User: I have a nanobody designed against a DUF3551 domain-containing protein from Betaproteobacteria.

Target: MNSSIKNRQAFLSCFYTFIRFFKRMGFVWFVWILSFNISFANSSNCYAIKNTDAKNFCLAISQQQASYCYSIRESDDKNMCLAQVKKQKSSCYSIKSSDQKNQCLALVP

Starting design: QVQLQESGGGLVQPGGSLRLSCAASGTDFALLWMGWYRQAPGKERELVASIFLGENTYYAESVEGRFTISRDNVKNTLYLQMNSLKPEDTAMYYCRDSLYKSWGQGTQVTVSS

Modelled complex:
Amino acid sequence: MNSSIKNRQAFLSCFYTFIRFFKRMGFVWFVWILSFNISFANSSNCYAIKNTDAKNFCLAISQQQASYCYSIRESDDKNMCLAQVKKQKSSCYSIKSSDQKNQCLALVP
Amino acid sequence: QVQLQESGGGLVQPGGSLRLSCAASGTDFALLWMGWYRQAPGKERELVASIFLGENTYYAESVEGRFTISRDNVKNTLYLQMNSLKPEDTAMYYCRDSLYKSWGQGTQVTVSS
């Protein structure tokens, strides 16, 4: 999850671009972006989802538990879920839809 | 179930800009994985940009550097900022929720002198 800082645009550490004291020793950073969508990663919101595959996807991401991915019935969505939770592109290559595979490869850190 | 409504399309000259919006509504939902697609006359629908968890983005090569996808979690609205528009960008643009497999009805973008 968090690595995505380079994506992190990252956030915390980021990004060398700044400043303060030439190097950021007491610097200012626009740290705003850890804008995680933390609020929507809250797993309690996931339980309101009626579509079972979407619910399991939500729970897998918010709780970072691959076990929810294995309950997803659509294989391409399951593989996207696994790639995201495990932070490994290997599951992306099992995706059959080329658009979804390309998204997986680009969106998985 | 989620309902998606696009807006912001229109006629614009080459080099111009437009900002598309996609308002999401419906029962409680998370909007974890959203995207913009487009379909030009006589062509297949193609992915333009997508965003995962509000921060990880993907862009088709034809639009990278010109288009920016973003979303507002408070308003549950997805955006596509389109700059440096070209006649090739003329298409019907659709918003999609990849988890719910839901589509909007589309908004037309026409780039023409």

How does it sit?

Advisor: Binder Trp33 and Phe52 rest on a helical target surface that includes Phe57, Met80 and Leu107. Binder Trp33 and Ser50 hydrogen-bond to target Gln103, while in CDR3, Leu99 meets target Phe57 and Lys101 forms a salt bridge with target Asp77. Numbering is sequential along each chain.

All structures and binding effects here are computed, not measured. Each design modifies the template, the best binder so far.

User: Does Glu55→Arg with Tyr58→His improve recognition of the target?

Advisor: No, predicted recognition worsens sharply, and no reliable pose emerges. In CDR2, Glu55 has no steady contact, while Tyr58 lies against target Ala106 and Leu107. Either substitution could be responsible.

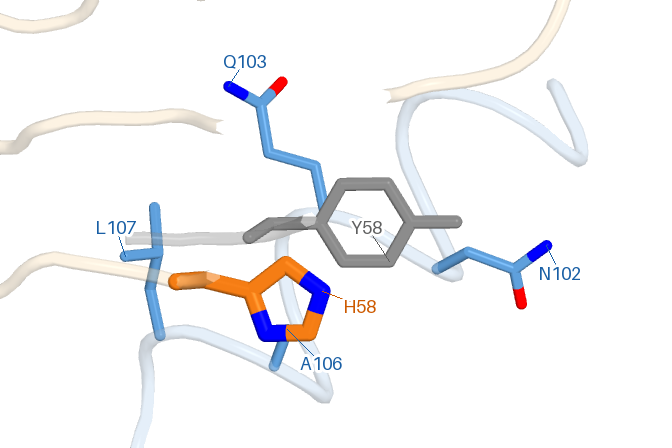
Tyr58→His near target Ala106 and Leu107, with the old side chain gray, the new one orange and target residues blue. These views use one predicted model apiece and draw its polar contacts as dashes; the text goes by what most predictions agree on, which may be fewer bonds.

User: Sort Trp33→Tyr into one of three bins: stronger binder, weaker binder, or no change.

Advisor: Much weaker binder, by prediction. This CDR1 residue trades its hydrogen bond to target Gln103 for one to Gln84, leaves Gln100, and the pose shifts. Tryptophan's larger ring system and NH donor probably fit better.

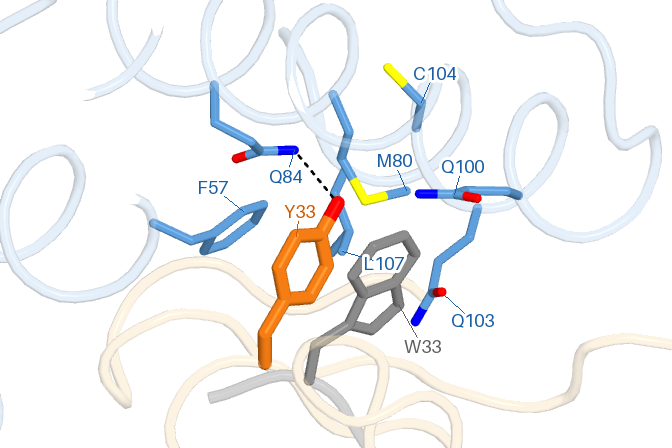
Trp33→Tyr with target Met80, Gln84, Gln100 and Gln103.

User: Should Phe52→His be avoided?

Advisor: Yes, predicted binding drops steeply. Histidine keeps target Leu107 but loses Phe57, Ile61, Met80 and Gln84. It hydrogen-bonds to target Gln103 as the pose moves and binder Trp33 loses that bond. A polar ring seems ill-suited to this largely nonpolar patch.

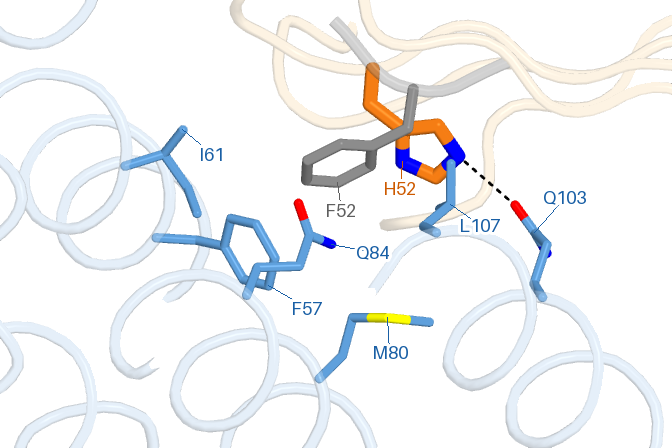
Phe52→His with target Phe57, Ile61, Gln103 and Leu107.

User: Does Lys101→Tyr improve recognition?

Advisor: No, modelled recognition worsens. The salt bridge to target Asp77 becomes a hydrogen bond from an uncharged side chain, suggesting that the positive charge matters.

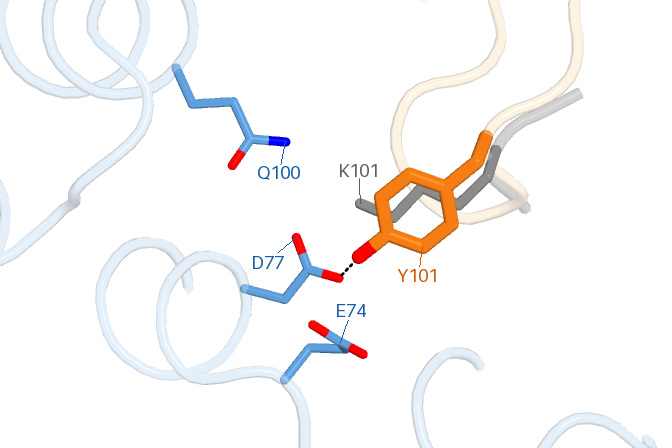
Lys101→Tyr with target Glu74, Asp77 and Gln100.

User: Which bin for Phe52→Leu with Tyr100→Leu?

Advisor: Stronger binder, as predicted, and this becomes the template. Leu52 keeps target Phe57, Gln84 and Leu107 but releases Ile61 and Met80. Binder position 100 moves from target Ile49 and Ala54 to Asn51, while binder Ala30 picks up target Ile49. This design alone cannot apportion the credit.

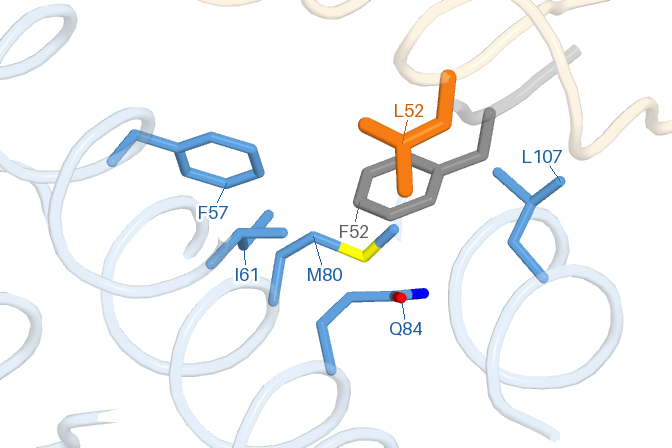
Phe52→Leu with target Phe57, Ile61, Met80, Gln84 and Leu107.

User: Should the reversal, Leu52→Phe, be avoided?

Advisor: Not necessarily; it is about neutral in the model. Phenylalanine regains target Ile61, while binder Asp28 loses a hydrogen bond to the backbone of target Lys50. Either hydrophobic residue serves, so the earlier gain likely comes from Leu100. The template keeps Leu52.

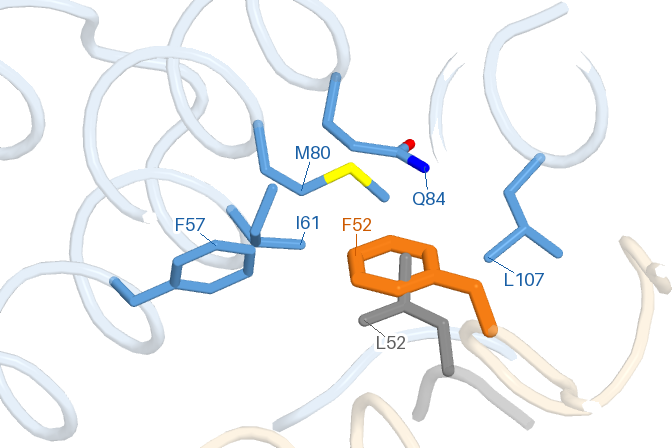
Leu52→Phe with target Phe57, Ile61, Gln84 and Leu107.

User: Does Leu99→Arg improve recognition?

Advisor: No, predicted recognition is far worse. Leucine nestles against target Ala54, Phe57 and Asp77, whereas arginine only grazes Glu74 in a shifted pose. Despite the nearby acids, this site appears to need nonpolar packing.

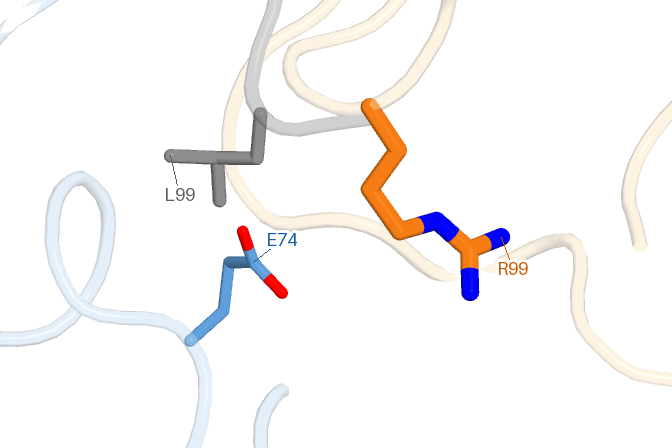
Leu99→Arg near target Glu74, with the old binder overlaid on the new pose.

User: Where would you sort Thr57→Ile?

Advisor: Essentially no predicted change, so the template stands. Both side chains merely brush target Leu107, presumably leaving little for extra hydrophobicity to gain at this CDR2 position.

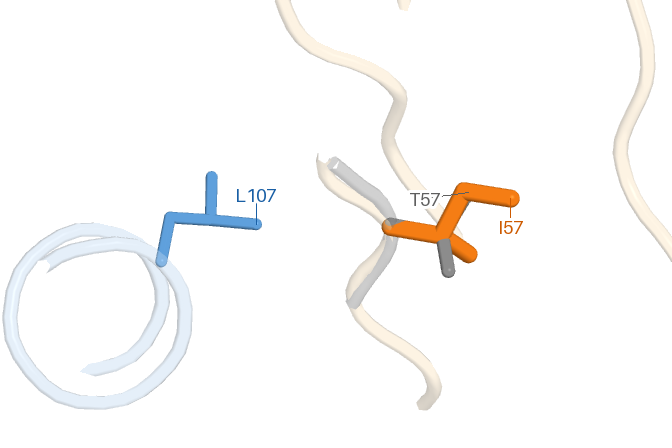
Thr57→Ile beside target Leu107.

User: Should Leu99→Glu be avoided?

Advisor: Yes, computed binding falls sharply. Glutamate holds no steady contact, the pose shifts, and binder Trp33 loses its bond to target Gln103. With both charges faring badly, losing leucine's packing is the likely common cause.

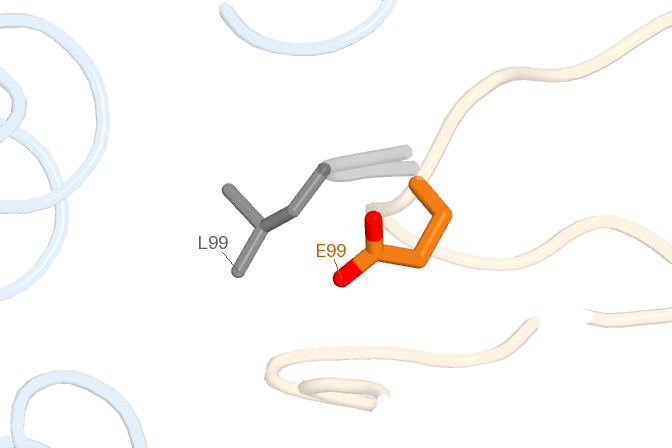
Leu99→Glu, with the old binder overlaid on the new pose and no target residue close enough to draw.

User: Does Leu52→Thr improve recognition?

Advisor: No, it worsens in the prediction. Threonine retains target Leu107 but loses Phe57 and Gln84, and is probably too short and polar to fill the patch.

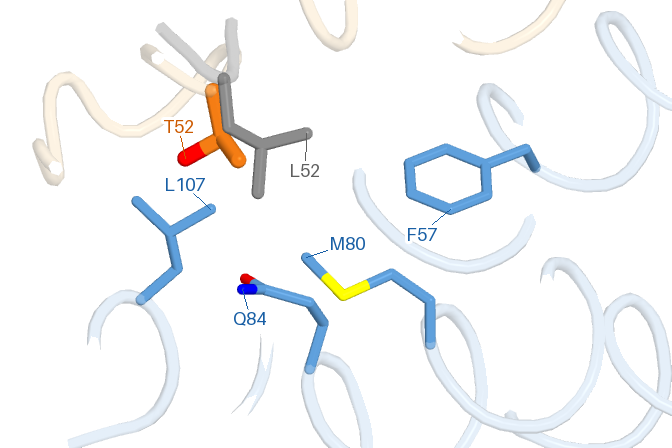
Leu52→Thr with target Phe57, Gln84 and Leu107.

User: Which bin for Asn56→Lys?

Advisor: A predicted stronger binder, and the new template. In CDR2, asparagine only skims target Gln84 and Leu107, whereas lysine hydrogen-bonds to Gln84. Its longer reach plausibly makes that possible, outweighing binder Tyr58's lost contact with target Leu107.

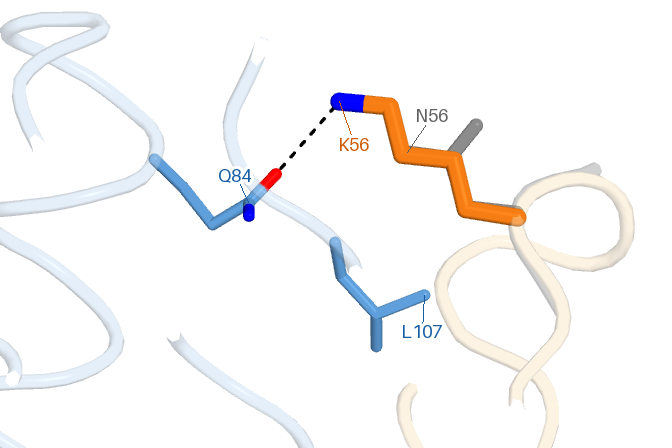
Asn56→Lys with target Gln84 and Leu107.

User: Should Lys56→Asn with Leu100→Ile be avoided?

Advisor: Yes, modelled binding drops. Position 56 gives up its bond to target Gln84, while isoleucine touches target Asn51 as leucine does. The lost bond could explain the drop, but isoleucine's own effect is unresolved.

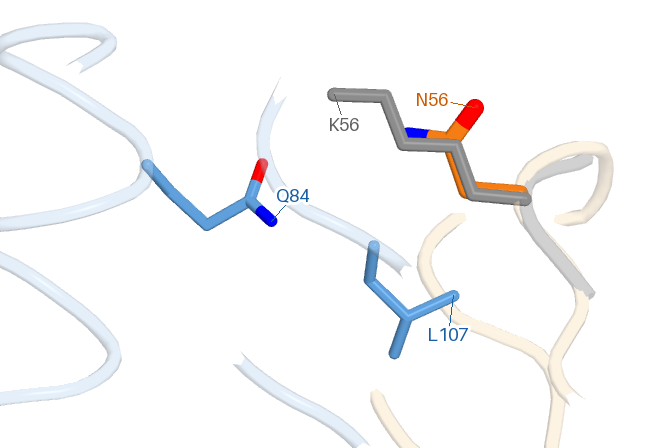
Lys56→Asn with target Gln84 and Leu107.

User: Does Ala30→Val with Leu52→Tyr improve recognition?

Advisor: No, computed recognition worsens. Valine keeps alanine's contact with target Ile49, and tyrosine adds target Met80 and a hydrogen bond to Gln84. Binder Leu99 loses target Asp77, but the contacts don't clearly explain the decline or single out either substitution.

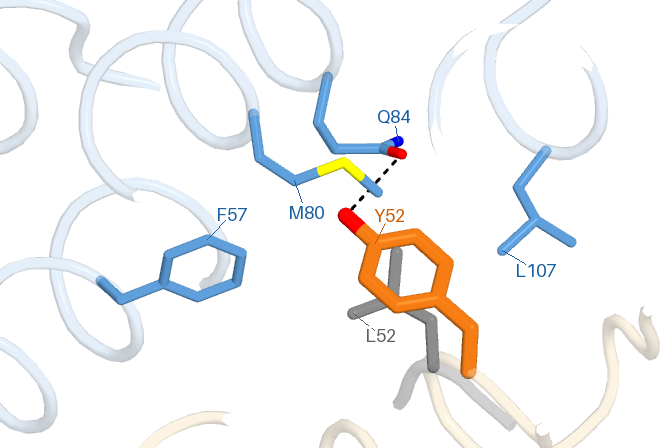
Leu52→Tyr with target Phe57, Met80, Gln84 and Leu107.

User: How does Ser50→Arg sort?

Advisor: Far weaker by prediction, with no dependable pose. This small CDR2 serine hydrogen-bonds to target Gln103, and there is probably no room for arginine.

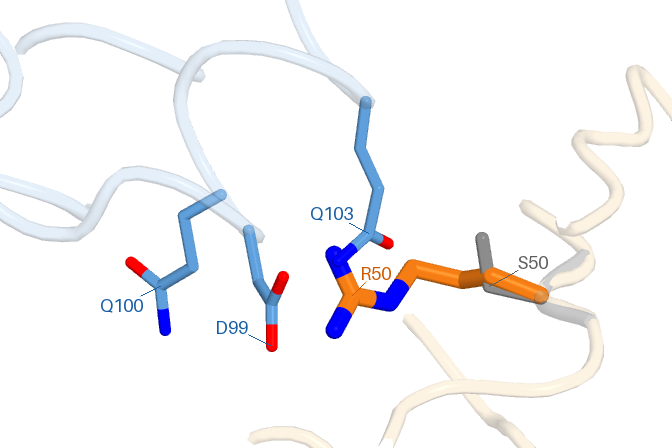
Ser50→Arg overlaid on the template's pose, with target Asp99, Gln100 and Gln103.

User: Should Tyr58→His alone be avoided?

Advisor: Not necessarily; it is predicted to be about neutral, and the template keeps tyrosine. Histidine retains target Ala106 and exchanges Asn102 and Gln103 for Leu107. This tolerance casts suspicion on Glu55→Arg in the first design, although the template has since changed.

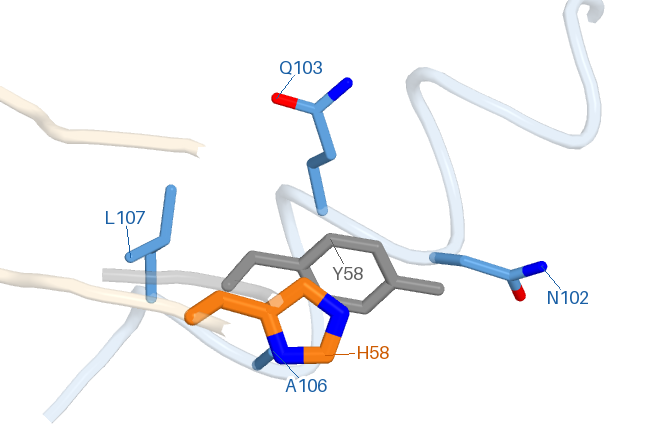
Tyr58→His with target Asn102, Gln103, Ala106 and Leu107.

User: Does Ser98→Phe improve recognition?

Advisor: Yes, predicted recognition improves, and this becomes the template. In CDR3, serine scarcely reaches target Asp77, whereas phenylalanine lies against target Gln103, perhaps filling spare space. Binder Tyr37, in the framework, also gains a hydrogen bond and packing with target Asp99.

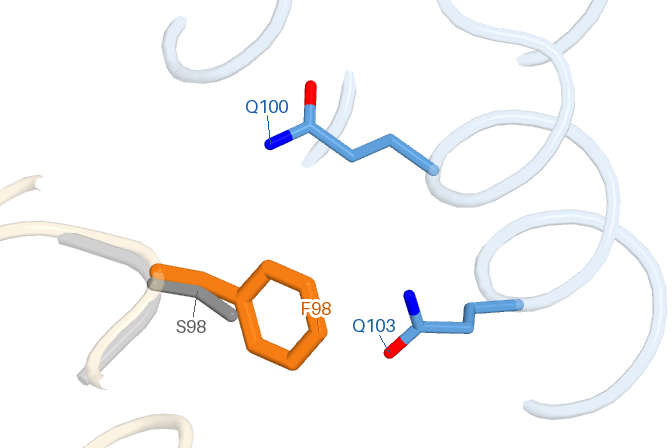
Ser98→Phe with target Gln100 and Gln103.

User: Which bin for Trp33→Val with Leu99→Lys?

Advisor: Much weaker binder in the model. Valine keeps target Met80 but loses Gln100 and Gln103. Lysine forms a salt bridge with target Asp77 but abandons Ala54 and Phe57, and the pose shifts. Both positions have proved sensitive, so both substitutions may contribute.

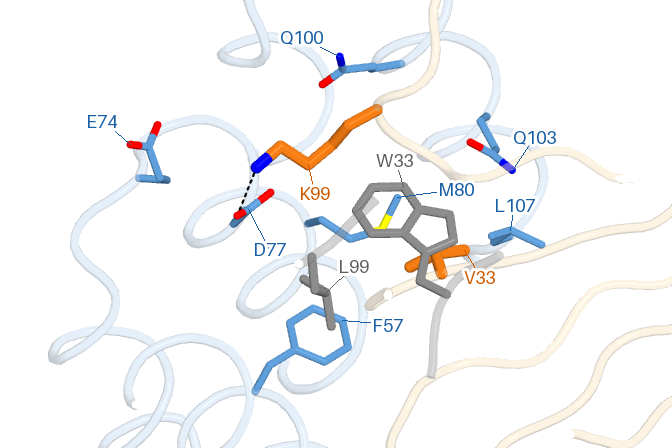
Trp33→Val and Leu99→Lys with target Phe57, Asp77, Met80 and Gln103.

User: Should Leu32→Thr with Ser50→Asn be avoided?

Advisor: Yes, expected binding drops heavily. Position 32, in CDR1, moves from target Cys58 to Phe57. Asparagine preserves the bond to target Gln103, but binder Tyr58 loses target Asn102 and Gln103. Poorer packing at 32 or crowding at 50 could be responsible.

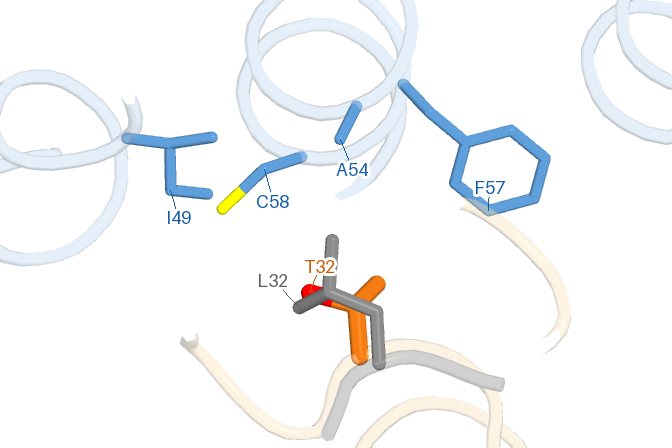
Leu32→Thr with target Ile49, Ala54, Phe57 and Cys58.

User: Which design is best overall?

Advisor: The one carrying Phe52→Leu, Asn56→Lys, Ser98→Phe and Tyr100→Leu. It is predicted to bind far better than the start, with a confidently modelled interface.

Final design: QVQLQESGGGLVQPGGSLRLSCAASGTDFALLWMGWYRQAPGKERELVASILLGEKTYYAESVEGRFTISRDNVKNTLYLQMNSLKPEDTAMYYCRDFLLKSWGQGTQVTVSS

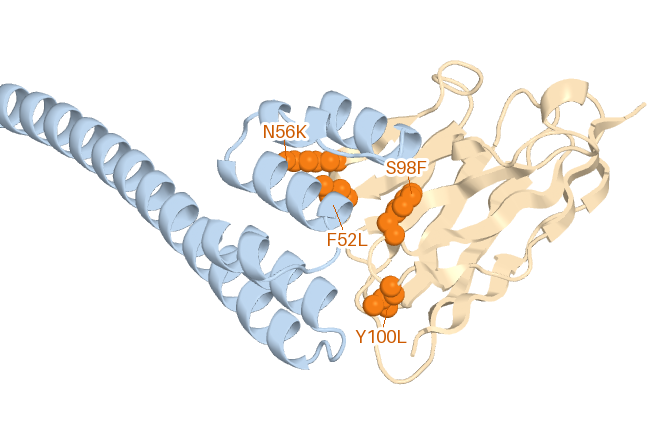
The final complex, with the target pale blue, the binder pale orange and side chains that differ from the start as orange spheres.

User: What does this target want from a binder?

Advisor: The predictions favor a hydrophobic center with well-placed polar partners. On the binder, that means tryptophan at 33 against target Met80 and Gln103, leucine or phenylalanine at 52 against target Phe57 and Leu107, and leucine at 99 against target Ala54 and Phe57. Target Gln103 is best served by a small hydrogen-bonding serine at binder position 50 and a phenylalanine at 98.

Around that center, they favor binder Lys56 reaching target Gln84, binder Lys101 pairing with target Asp77, and binder Leu100 beside target Asn51. Binder positions 57 and 58 tolerate the substitutions tried singly. The predictions argue against shrinking Trp33, placing histidine or threonine at 52, putting a charge at 99, enlarging Ser50 or removing the charge at 101.